The starting antibody Fv sat on a basic, helix-and-loop patch of its target, the 16S rRNA aminocarboxypropyltransferase of a Candidatus Bathyarchaeota archaeon.

Target: MKLYIWHLKQCDPSKCTGLKLGRKGFASLIYSRHQIPKGSILLNPLALEVLSPIDRFQAEKGGLLVLDCSWERVEESFHVKIPALNRCLPYLVAANPTNYGKPTKLSSAEAMAAALYILGFYDAARRILSIFKWGPTFLDLNREALDSYSRAQSSVQVLEAQRLFMPERNNRYSESET

Starting design: VH: QVQLVQSGAEVKKPGASVKVSCKASGYTLTDYQMSWVRQAPGQGLEWMGVIYRGGYKEYAQKLQGRVTMTTDTSTSTAYMELRSLRSDDTAVYYCARWDKLRSDVWGQGTTVTVSS VL: DIQMTQSPSSLSASVGDRVTITCRASEDIDDDLSWYQQKPGKAPKLLIYAADKLETGVPSRFSGSGSGTDFTLTISSLQPEDFATYYCQQDHSLWTFGQGTKLEIK

Structure prediction before any mutation:
Amino acid sequence: MKLYIWHLKQCDPSKCTGLKLGRKGFASLIYSRHQIPKGSILLNPLALEVLSPIDRFQAEKGGLLVLDCSWERVEESFHVKIPALNRCLPYLVAANPTNYGKPTKLSSAEAMAAALYILGFYDAARRILSIFKWGPTFLDLNREALDSYSRAQSSVQVLEAQRLFMPERNNRYSESET
Amino acid sequence: QVQLVQSGAEVKKPGASVKVSCKASGYTLTDYQMSWVRQAPGQGLEWMGVIYRGGYKEYAQKLQGRVTMTTDTSTSTAYMELRSLRSDDTAVYYCARWDKLRSDVWGQGTTVTVSS
Amino acid sequence: DIQMTQSPSSLSASVGDRVTITCRASEDIDDDLSWYQQKPGKAPKLLIYAADKLETGVPSRFSGSGSGTDFTLTISSLQPEDFATYYCQQDHSLWTFGQGTKLEIK
Repeated sequence: MKLYIWHLKQCDPSKCTGLKLGRKGFASLIYSRHQIPKGSILLNPLALEVLSPIDRFQAEKGGLLVLDCSWERVEESFHVKIPALNRCLPYLVAANPTNYGKPTKLSSAEAMAAALYILGFYDAARRILSIFKWGPTFLDLNREALDSYSRAQSSVQVLEAQRLFMPERNNRYSESET
Repeated sequence: QVQLVQSGAEVKKPGASVKVSCKASGYTLTDYQMSWVRQAPGQGLEWMGVIYRGGYKEYAQKLQGRVTMTTDTSTSTAYMELRSLRSDDTAVYYCARWDKLRSDVWGQGTTVTVSS
Repeated sequence: DIQMTQSPSSLSASVGDRVTITCRASEDIDDDLSWYQQKPGKAPKLLIYAADKLETGVPSRFSGSGSGTDFTLTISSLQPEDFATYYCQQDHSLWTFGQGTKLEIK
């Protein structure tokens, strides 16, 4: 499957995990909107539809694209939707050093690996994470969640599955003096 | 068989430019990234820059502004152009393919001599 | 930039000897390190990648170890064809080569 990193040079190059994937040759580095493959799947945290295993065929055909910059700046630069199938990720917990343990604060590499795993490309997800010390930890932290998402048969079933892993509405720790 | 075949030796005067070619065979050029590395006489290896899959480029800071790396997919050839040549640019220039975690294929090298 | 320092700069050894060459990175580079052999007038040849992975077709007498900042190339039983200069290279952030180790056979 073809993997793409859309790099807009907005992050510290030493901290950009998507740039590291591209520099290591695990993904193609693209830098303009015109390089976006038609029919690709774009991981977009602002998307309304969650990624599910039913997206596998489209991902194999068009590729998987992750943005390595702020989504606010991309939307400011483009007044129309990106010409790709937009998907967000379900609930997952970050393992990268900057956001360790934080819900939904995934690095670009974690986002791509999670998408690969949900789509059933387990070895590919493991391979791209292997170039980061914290990479195996991401899979350990999210093993049960990722396995549940990868067995789902629709985006609705992914949304149902994520409820098992999300903090309850009345999370005692987040509602206490912390 | 995967091969990188480079253009022949060149002799240049200071202030001129040189463009070294690297013809790829046995694989699709744009499926891999290509680095350029040089070696001055009696010296170690020096990375010059890279063109990634998708056309994104990064150059060594000391060469920024003097170097351009390109590809021509119709001829399966990568190019490195170094401008405003100086005597300390005398070196053997290599192209090297990068395959994920390793640089597995190197060109034979191109000697560039800059003398006044 | 990440600096790579090799030791020793040169060494002499006899056929059959165990040879060890070291490489130190100026910062943590995980296992993002390759070892190359270069003979006079030839392009570098990849021996080891990802610190300890042997490239296809390289004799098993070559091995690599280390992670973080300290890395080692070992030749378990030196052969006459191993006379060369050896380079380490990091790919953690762009590329940086060590200055080289010239191995001479006694």

Heavy-chain CDR-H2 lay along the target's short strand at Ser28 and Leu29, while light-chain aspartates met target Lys20, Lys24 and Lys133. Both chains converged on target Arg23 and Lys24. Numbering is sequential along each chain, and residues without a chain label are the target's. All structures and binding outcomes here are computed predictions, not measurements.

The first candidate changed heavy-chain lysine 100 to proline. The lysine had packed on target Phe26 and hydrogen-bonded to Lys24, backbone to backbone. Against the parent, this was predicted to lose heavily on binding, and no reliable pose emerged. Proline lacks an amide hydrogen and restricts the backbone, which may have distorted CDR-H3.

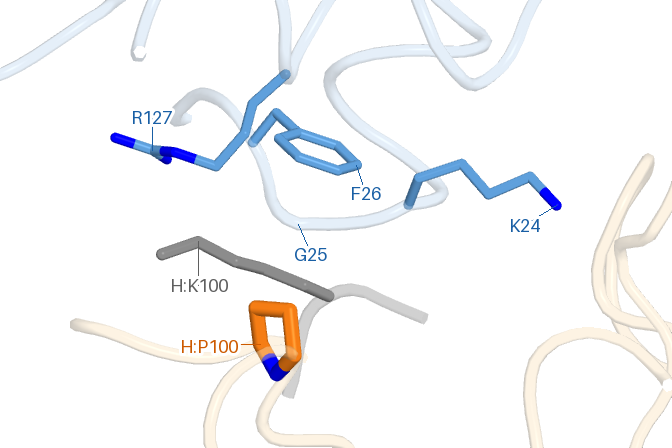
Heavy-chain lysine 100 to proline, overlaid on the parent's pose near Lys24 and Phe26, with the old side chain gray, the new orange and target residues blue. Dashes in these pictures mark polar contacts in a single prediction; some don't hold up in repeat predictions, and the text doesn't count them.

Next came heavy-chain tyrosine 52 to arginine, glycine 55 to glutamate and tyrosine 56 to leucine. The first tyrosine had rested on target Arg23 and Leu29, the glycine had grazed Leu29 and Tyr31, and the second tyrosine had covered His7, Lys9, Leu29 and Tyr31. This was likely a far poorer binder, and it could not be placed with confidence. Charge repulsion from Arg23 was one possible cause.

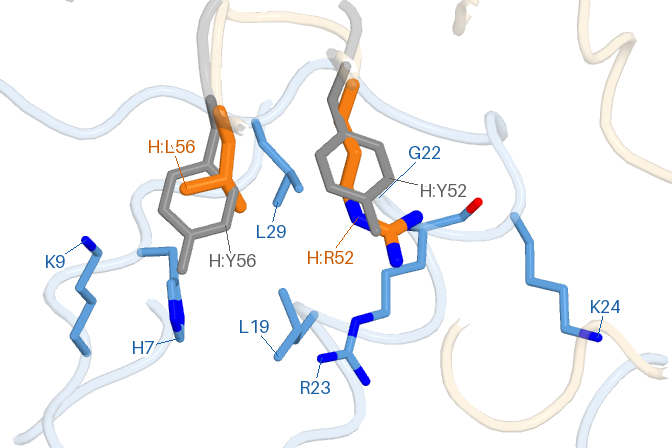
Heavy-chain tyrosine 52 to arginine and tyrosine 56 to leucine, overlaid on the parent's pose near Arg23 and Leu29.

Another candidate combined heavy-chain glutamine 33 to tyrosine and tyrosine 52 to phenylalanine with light-chain aspartate 30 to serine. These sites had supplied, respectively, a hydrogen bond to the target's Arg23 backbone, packing on Arg23 and Leu29, and salt bridges to Lys20 and Lys133. The model expected binding to fall sharply and found no convincing pose. A bulky ring replacing glutamine may have crowded the target helix, though no mutation was isolated.

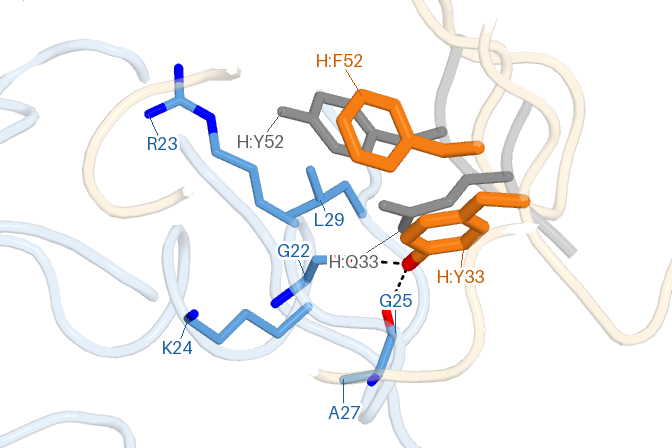
Heavy-chain glutamine 33 to tyrosine and tyrosine 52 to phenylalanine, near Arg23 and Leu29.

Heavy-chain glutamate 58 to tryptophan altered the salt-bridge partner of target Arg23. The mutant looked like a large step backward in predicted binding, and its position on the target was uncertain. An indole probably could not replace the carboxylate's pairing with arginine.

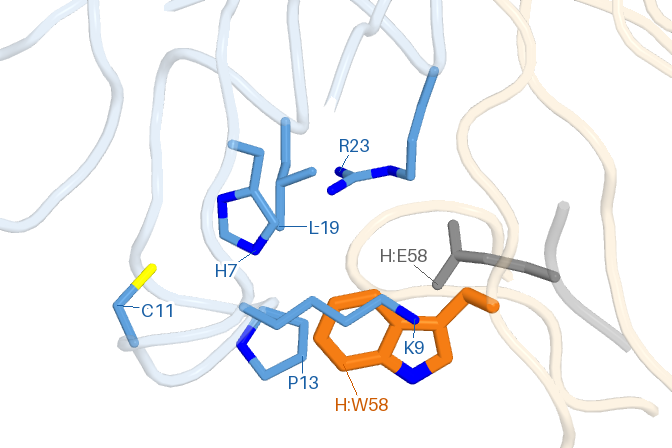
Heavy-chain glutamate 58 to tryptophan, near Leu19 and Arg23.

Heavy-chain glycine 55 to alanine and tryptophan 98 to tyrosine then joined light-chain aspartate 91 to tyrosine. The glycine had brushed target Leu29 and Tyr31, and the tryptophan Arg23 and Lys24, while the aspartate had held Lys24 by a salt bridge and a backbone hydrogen bond. The result was much weaker predicted binding, without a dependable pose. Losing the acid or crowding the glycine site could each have contributed.

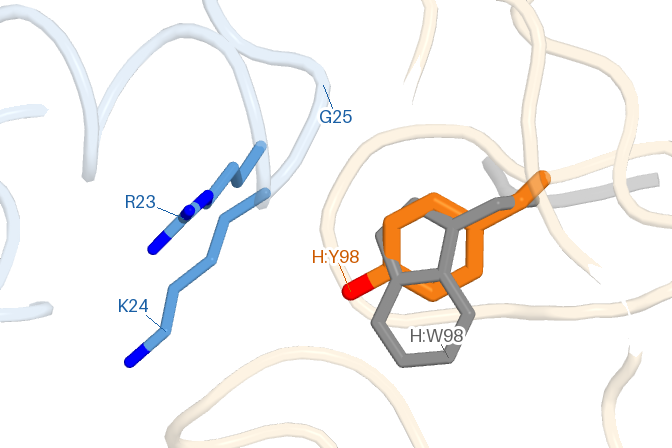
Heavy-chain tryptophan 98 to tyrosine, near Arg23 and Lys24.

The next candidate carried heavy-chain tyrosine 52 to leucine and arginine 53 to histidine, plus light-chain aspartate 91 to asparagine. The tyrosine had contacted target Arg23 and Leu29, and the aspartate Lys24. The arginine had packed on Ser28 and hydrogen-bonded to the Gly25 and Leu29 backbones. Against the parent, it likely lost by a wide margin, and no credible complex formed. Neutralizing Lys24's partner was a plausible but unproven cause.

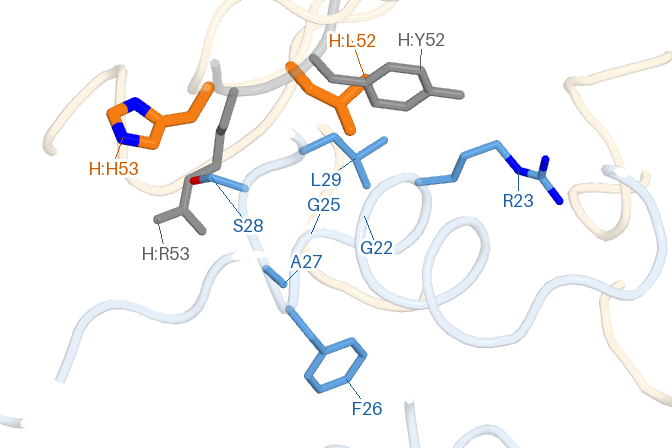
Heavy-chain tyrosine 52 to leucine and arginine 53 to histidine, near Arg23, Gly25 and Leu29.

Heavy-chain arginine 53 to glutamine tested that contact with target Gly25, Ser28 and Leu29 alone. It was predicted to bind on par with the parent, which was retained. The glutamine only skimmed Gly25, and contacts with His7, Gln35 and Lys24 thinned, while heavy-chain Gln33 gained a hydrogen bond to the Gly22 backbone. The arginine's charge therefore seemed dispensable.

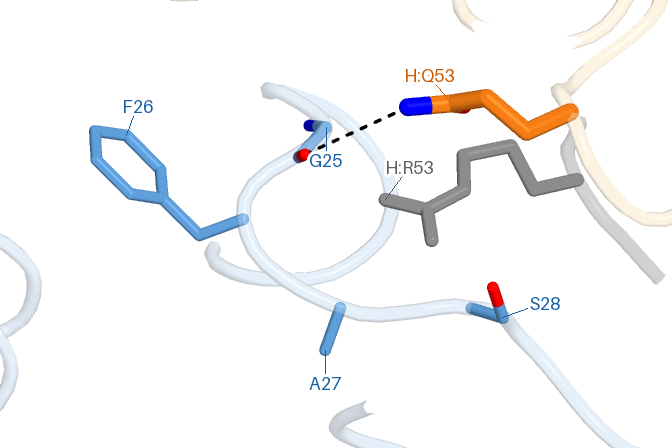
Heavy-chain arginine 53 to glutamine, near Gly25 and Ser28.

Heavy-chain tyrosine 52 to phenylalanine and lysine 100 to arginine were then paired with light-chain leucine 94 to valine. The tyrosine had touched target Arg23 and Leu29, the lysine Lys24 and Phe26, and the leucine Arg23. The model expected binding to drop steeply and gave no trustworthy pose. The mutations were conservative, and the contacts did not identify a cause.

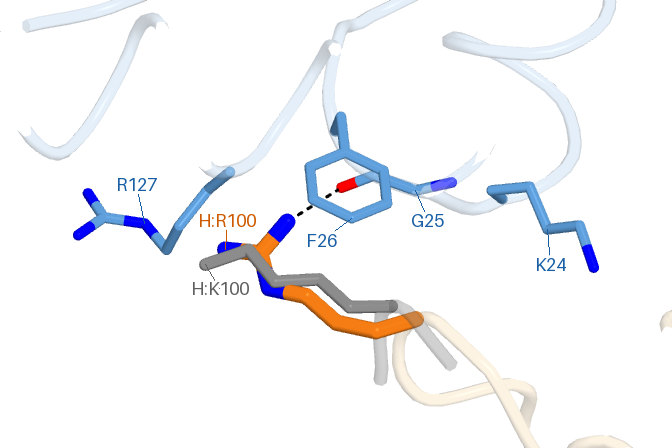
Heavy-chain lysine 100 to arginine, near Lys24 and Phe26.

Light-chain aspartate 30 to asparagine changed a residue that had formed salt bridges with target Lys20 and Lys133 and packed on the latter. This looked like an improvement in predicted binding, and it became the parent. The asparagine kept the packing, but the salt bridges went, as did light-chain Asp91's hydrogen bond to Lys24. Those losses did not explain the gain, although a neutral amide might have eased repulsion among neighboring light-chain aspartates.

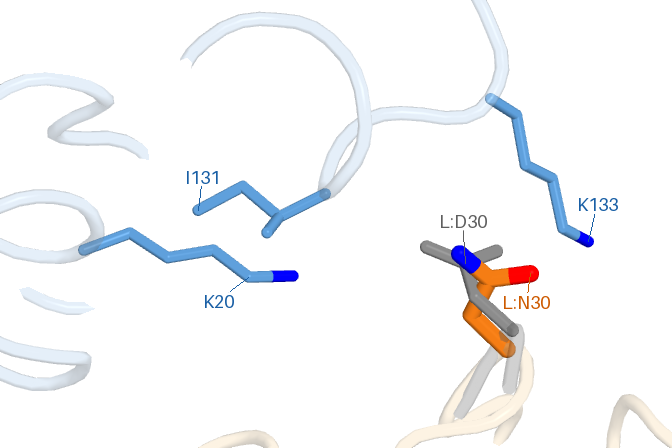
Light-chain aspartate 30 to asparagine, near Lys20 and Lys133.

On that background came heavy-chain tyrosine 52 to phenylalanine, arginine 53 to leucine and tryptophan 98 to tyrosine. The first two had lined the target from Arg23 to Leu29, and the tryptophan now hydrogen-bonded to the Lys24 backbone. Together they produced far weaker predicted binding. Phenylalanine kept the old packing, leucine lay on Gly25 and Ser28, and tyrosine packed on Lys24. Light-chain contacts with Lys24 grew, but perhaps not enough to offset the lost heavy-chain hydrogen bonds to Gly25 and Lys24.

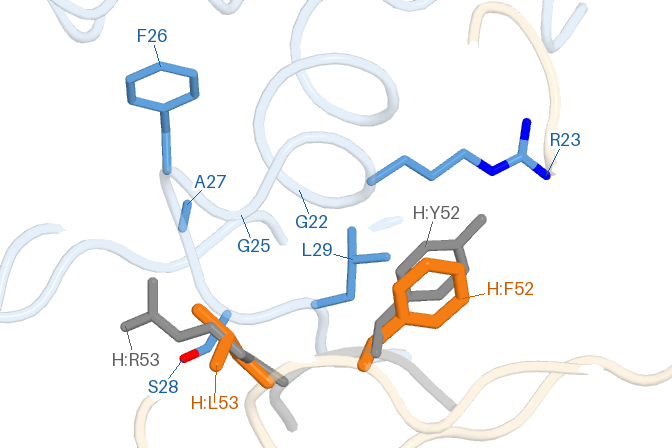
Heavy-chain tyrosine 52 to phenylalanine and arginine 53 to leucine, near Arg23, Gly25 and Ser28.

Light-chain leucine 94 to glycine removed a side chain that had leaned on target Arg23. Against the parent, it was predicted to lose badly. Glycine scarcely reached Arg23, and although light-chain His92 gained a backbone hydrogen bond there, heavy-chain Trp98 lost its bond to Lys24. The leucine had probably supported the arginine's aliphatic stem.

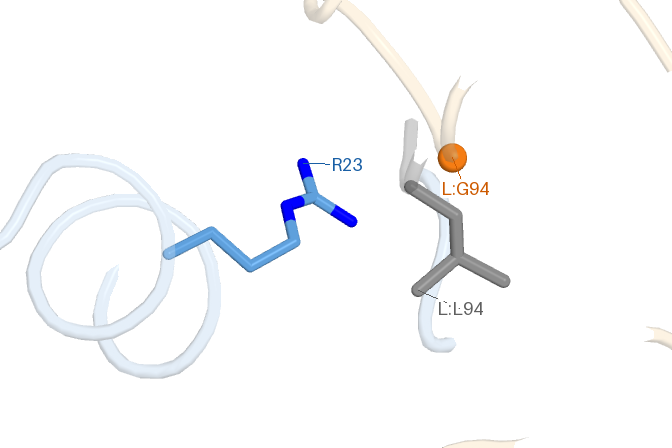
Light-chain leucine 94 to glycine, beside Arg23.

Heavy-chain glutamine 33 to asparagine, tyrosine 52 to leucine and arginine 53 to methionine followed. The glutamine had bonded to the target's Arg23 backbone, the tyrosine had packed on Arg23 and Leu29, and the arginine had engaged Gly25, Ser28 and Leu29. This was likely a better binder, and it became the parent. Asparagine bonded to both the Gly22 and Arg23 backbones, leucine added packing on Gly22, and methionine lay across Gly25, Ala27 and Ser28 without the arginine's hydrogen bonds. Light-chain Asp91 regained its bond to Lys24. The trio may have fitted the helix end more closely, but no single mutation could be credited.

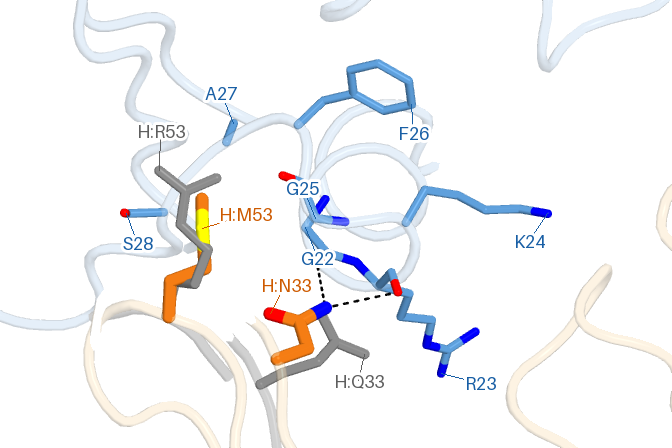
Heavy-chain glutamine 33 to asparagine and arginine 53 to methionine, near Gly22, Arg23, Gly25 and Ser28.

The next candidate took heavy-chain tryptophan 98 to glutamine, with light-chain serine 93 to threonine and leucine 94 to isoleucine. The tryptophan had bonded to and packed on target Lys24, the serine had grazed Arg23, and the leucine had packed against it. The model expected binding to hold, and the parent stayed. Glutamine hydrogen-bonded to the Arg23 and Lys24 backbones, while threonine and isoleucine only brushed Arg23. Added heavy-chain contacts with Lys24, Gly25 and Leu29 may have helped balance the lost packing.

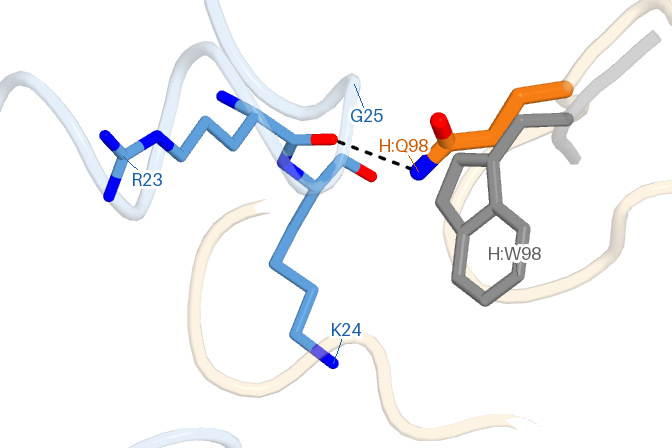
Heavy-chain tryptophan 98 to glutamine, near Arg23 and Lys24.

Heavy-chain glycine 55 to threonine changed a residue whose backbone now hydrogen-bonded to target Tyr31. In the model's view, this was a major step backward for binding. Threonine bonded to the Leu29 backbone instead, and heavy-chain Tyr56 picked up Leu19. A branched side chain probably disturbed a turn that suited glycine.

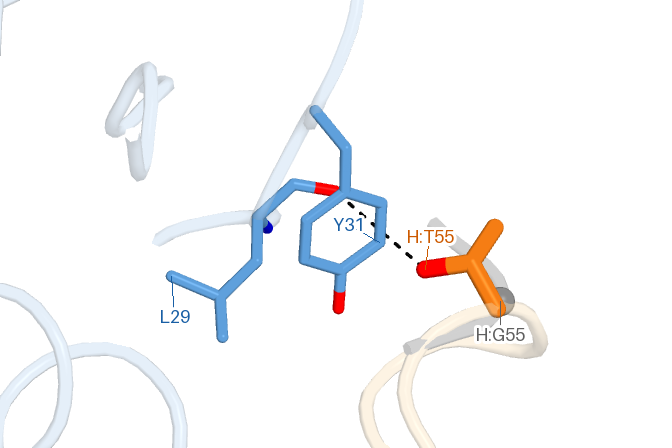
Heavy-chain glycine 55 to threonine, near Leu29 and Tyr31.

Heavy-chain asparagine 33 to glutamine and glutamate 58 to tryptophan came with light-chain serine 93 to glutamine. The asparagine had bonded to the target's Gly22 and Arg23 backbones, the glutamate had paired with Arg23, and the serine had skimmed it. They yielded much weaker predicted binding. Heavy-chain Gln33 kept those bonds, light-chain Gln93 grazed Ser14 and Arg23, and the tryptophan found no stable partner. Despite new contacts around Arg23 and Lys24, CDR-H2 lost packing on His7, Gly22 and Ser28. The missing salt bridge was the likeliest cause, given the earlier result for tryptophan alone.

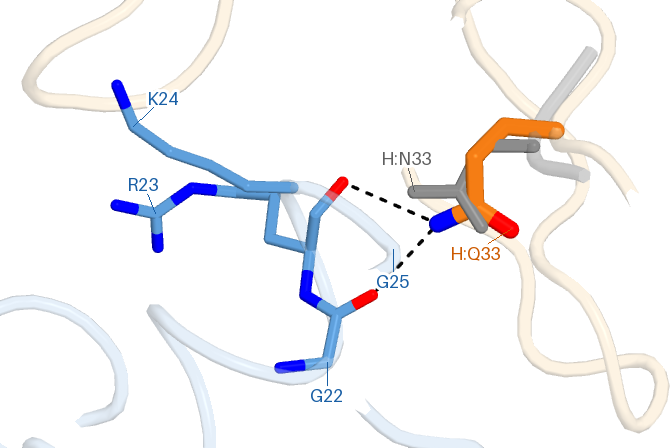
Heavy-chain asparagine 33 to glutamine, near Gly22 and Arg23.

Another candidate combined heavy-chain glycine 55 to tyrosine and tyrosine 56 to phenylalanine with light-chain leucine 94 to arginine. The glycine had bonded to target Tyr31, the tyrosine had covered His7, Lys9, Leu29 and Tyr31, and the leucine had supported Arg23. Against the parent, it likely lost heavily on binding. The new tyrosine made only glancing contacts, phenylalanine traded Lys9 and Tyr31 for Leu19, and arginine put positive charge beside Arg23. Any of these could have hurt.

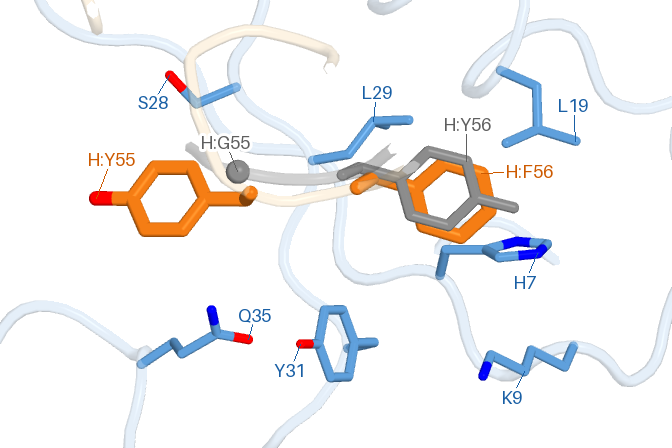
Heavy-chain glycine 55 to tyrosine and tyrosine 56 to phenylalanine, near His7, Leu29 and Tyr31.

The best design carried light-chain Asn30 with heavy-chain Asn33, Leu52 and Met53. It had a confidently modelled interface and was predicted to bind far better than the start.

Final design: VH: QVQLVQSGAEVKKPGASVKVSCKASGYTLTDYNMSWVRQAPGQGLEWMGVILMGGYKEYAQKLQGRVTMTTDTSTSTAYMELRSLRSDDTAVYYCARWDKLRSDVWGQGTTVTVSS VL: DIQMTQSPSSLSASVGDRVTITCRASEDINDDLSWYQQKPGKAPKLLIYAADKLETGVPSRFSGSGSGTDFTLTISSLQPEDFATYYCQQDHSLWTFGQGTKLEIK

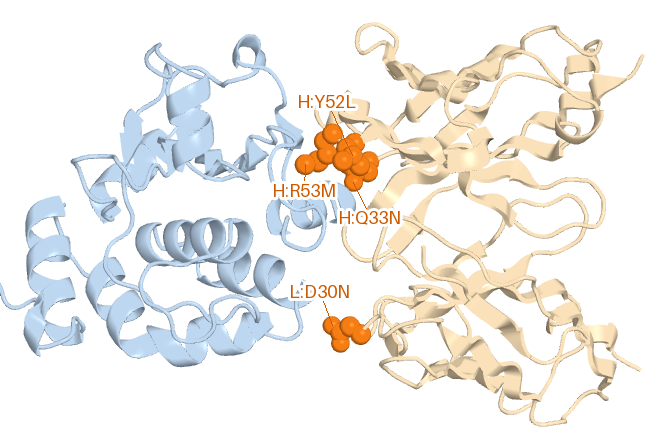
The final complex, with the target pale blue, the binder pale orange and the changed side chains as orange spheres.

The predictions favored a binder built around target Arg23 and Lys24, with acids at heavy-chain 58 and light-chain 32 and 91, and leucine against Arg23 at light-chain 94. The backbone of that helix end suited hydrogen-bond donors, namely asparagine at heavy-chain 33 and tryptophan or possibly glutamine at heavy-chain 98. The adjoining surface favored heavy-chain Leu52 and Met53 in combination with that asparagine, followed by glycine at 55 and tyrosine at 56. Near target Lys133, light-chain Asp28 kept its salt bridge, but neutral asparagine was preferred at light-chain 30, so not every lysine-facing position needed an acid. The models argued against proline at heavy-chain 100, side chains at heavy-chain 55, and stripping Arg23 of its acid or its packing partner. Less directly, they also disfavored positive charge beside Arg23 and removal of the acid at light-chain 91.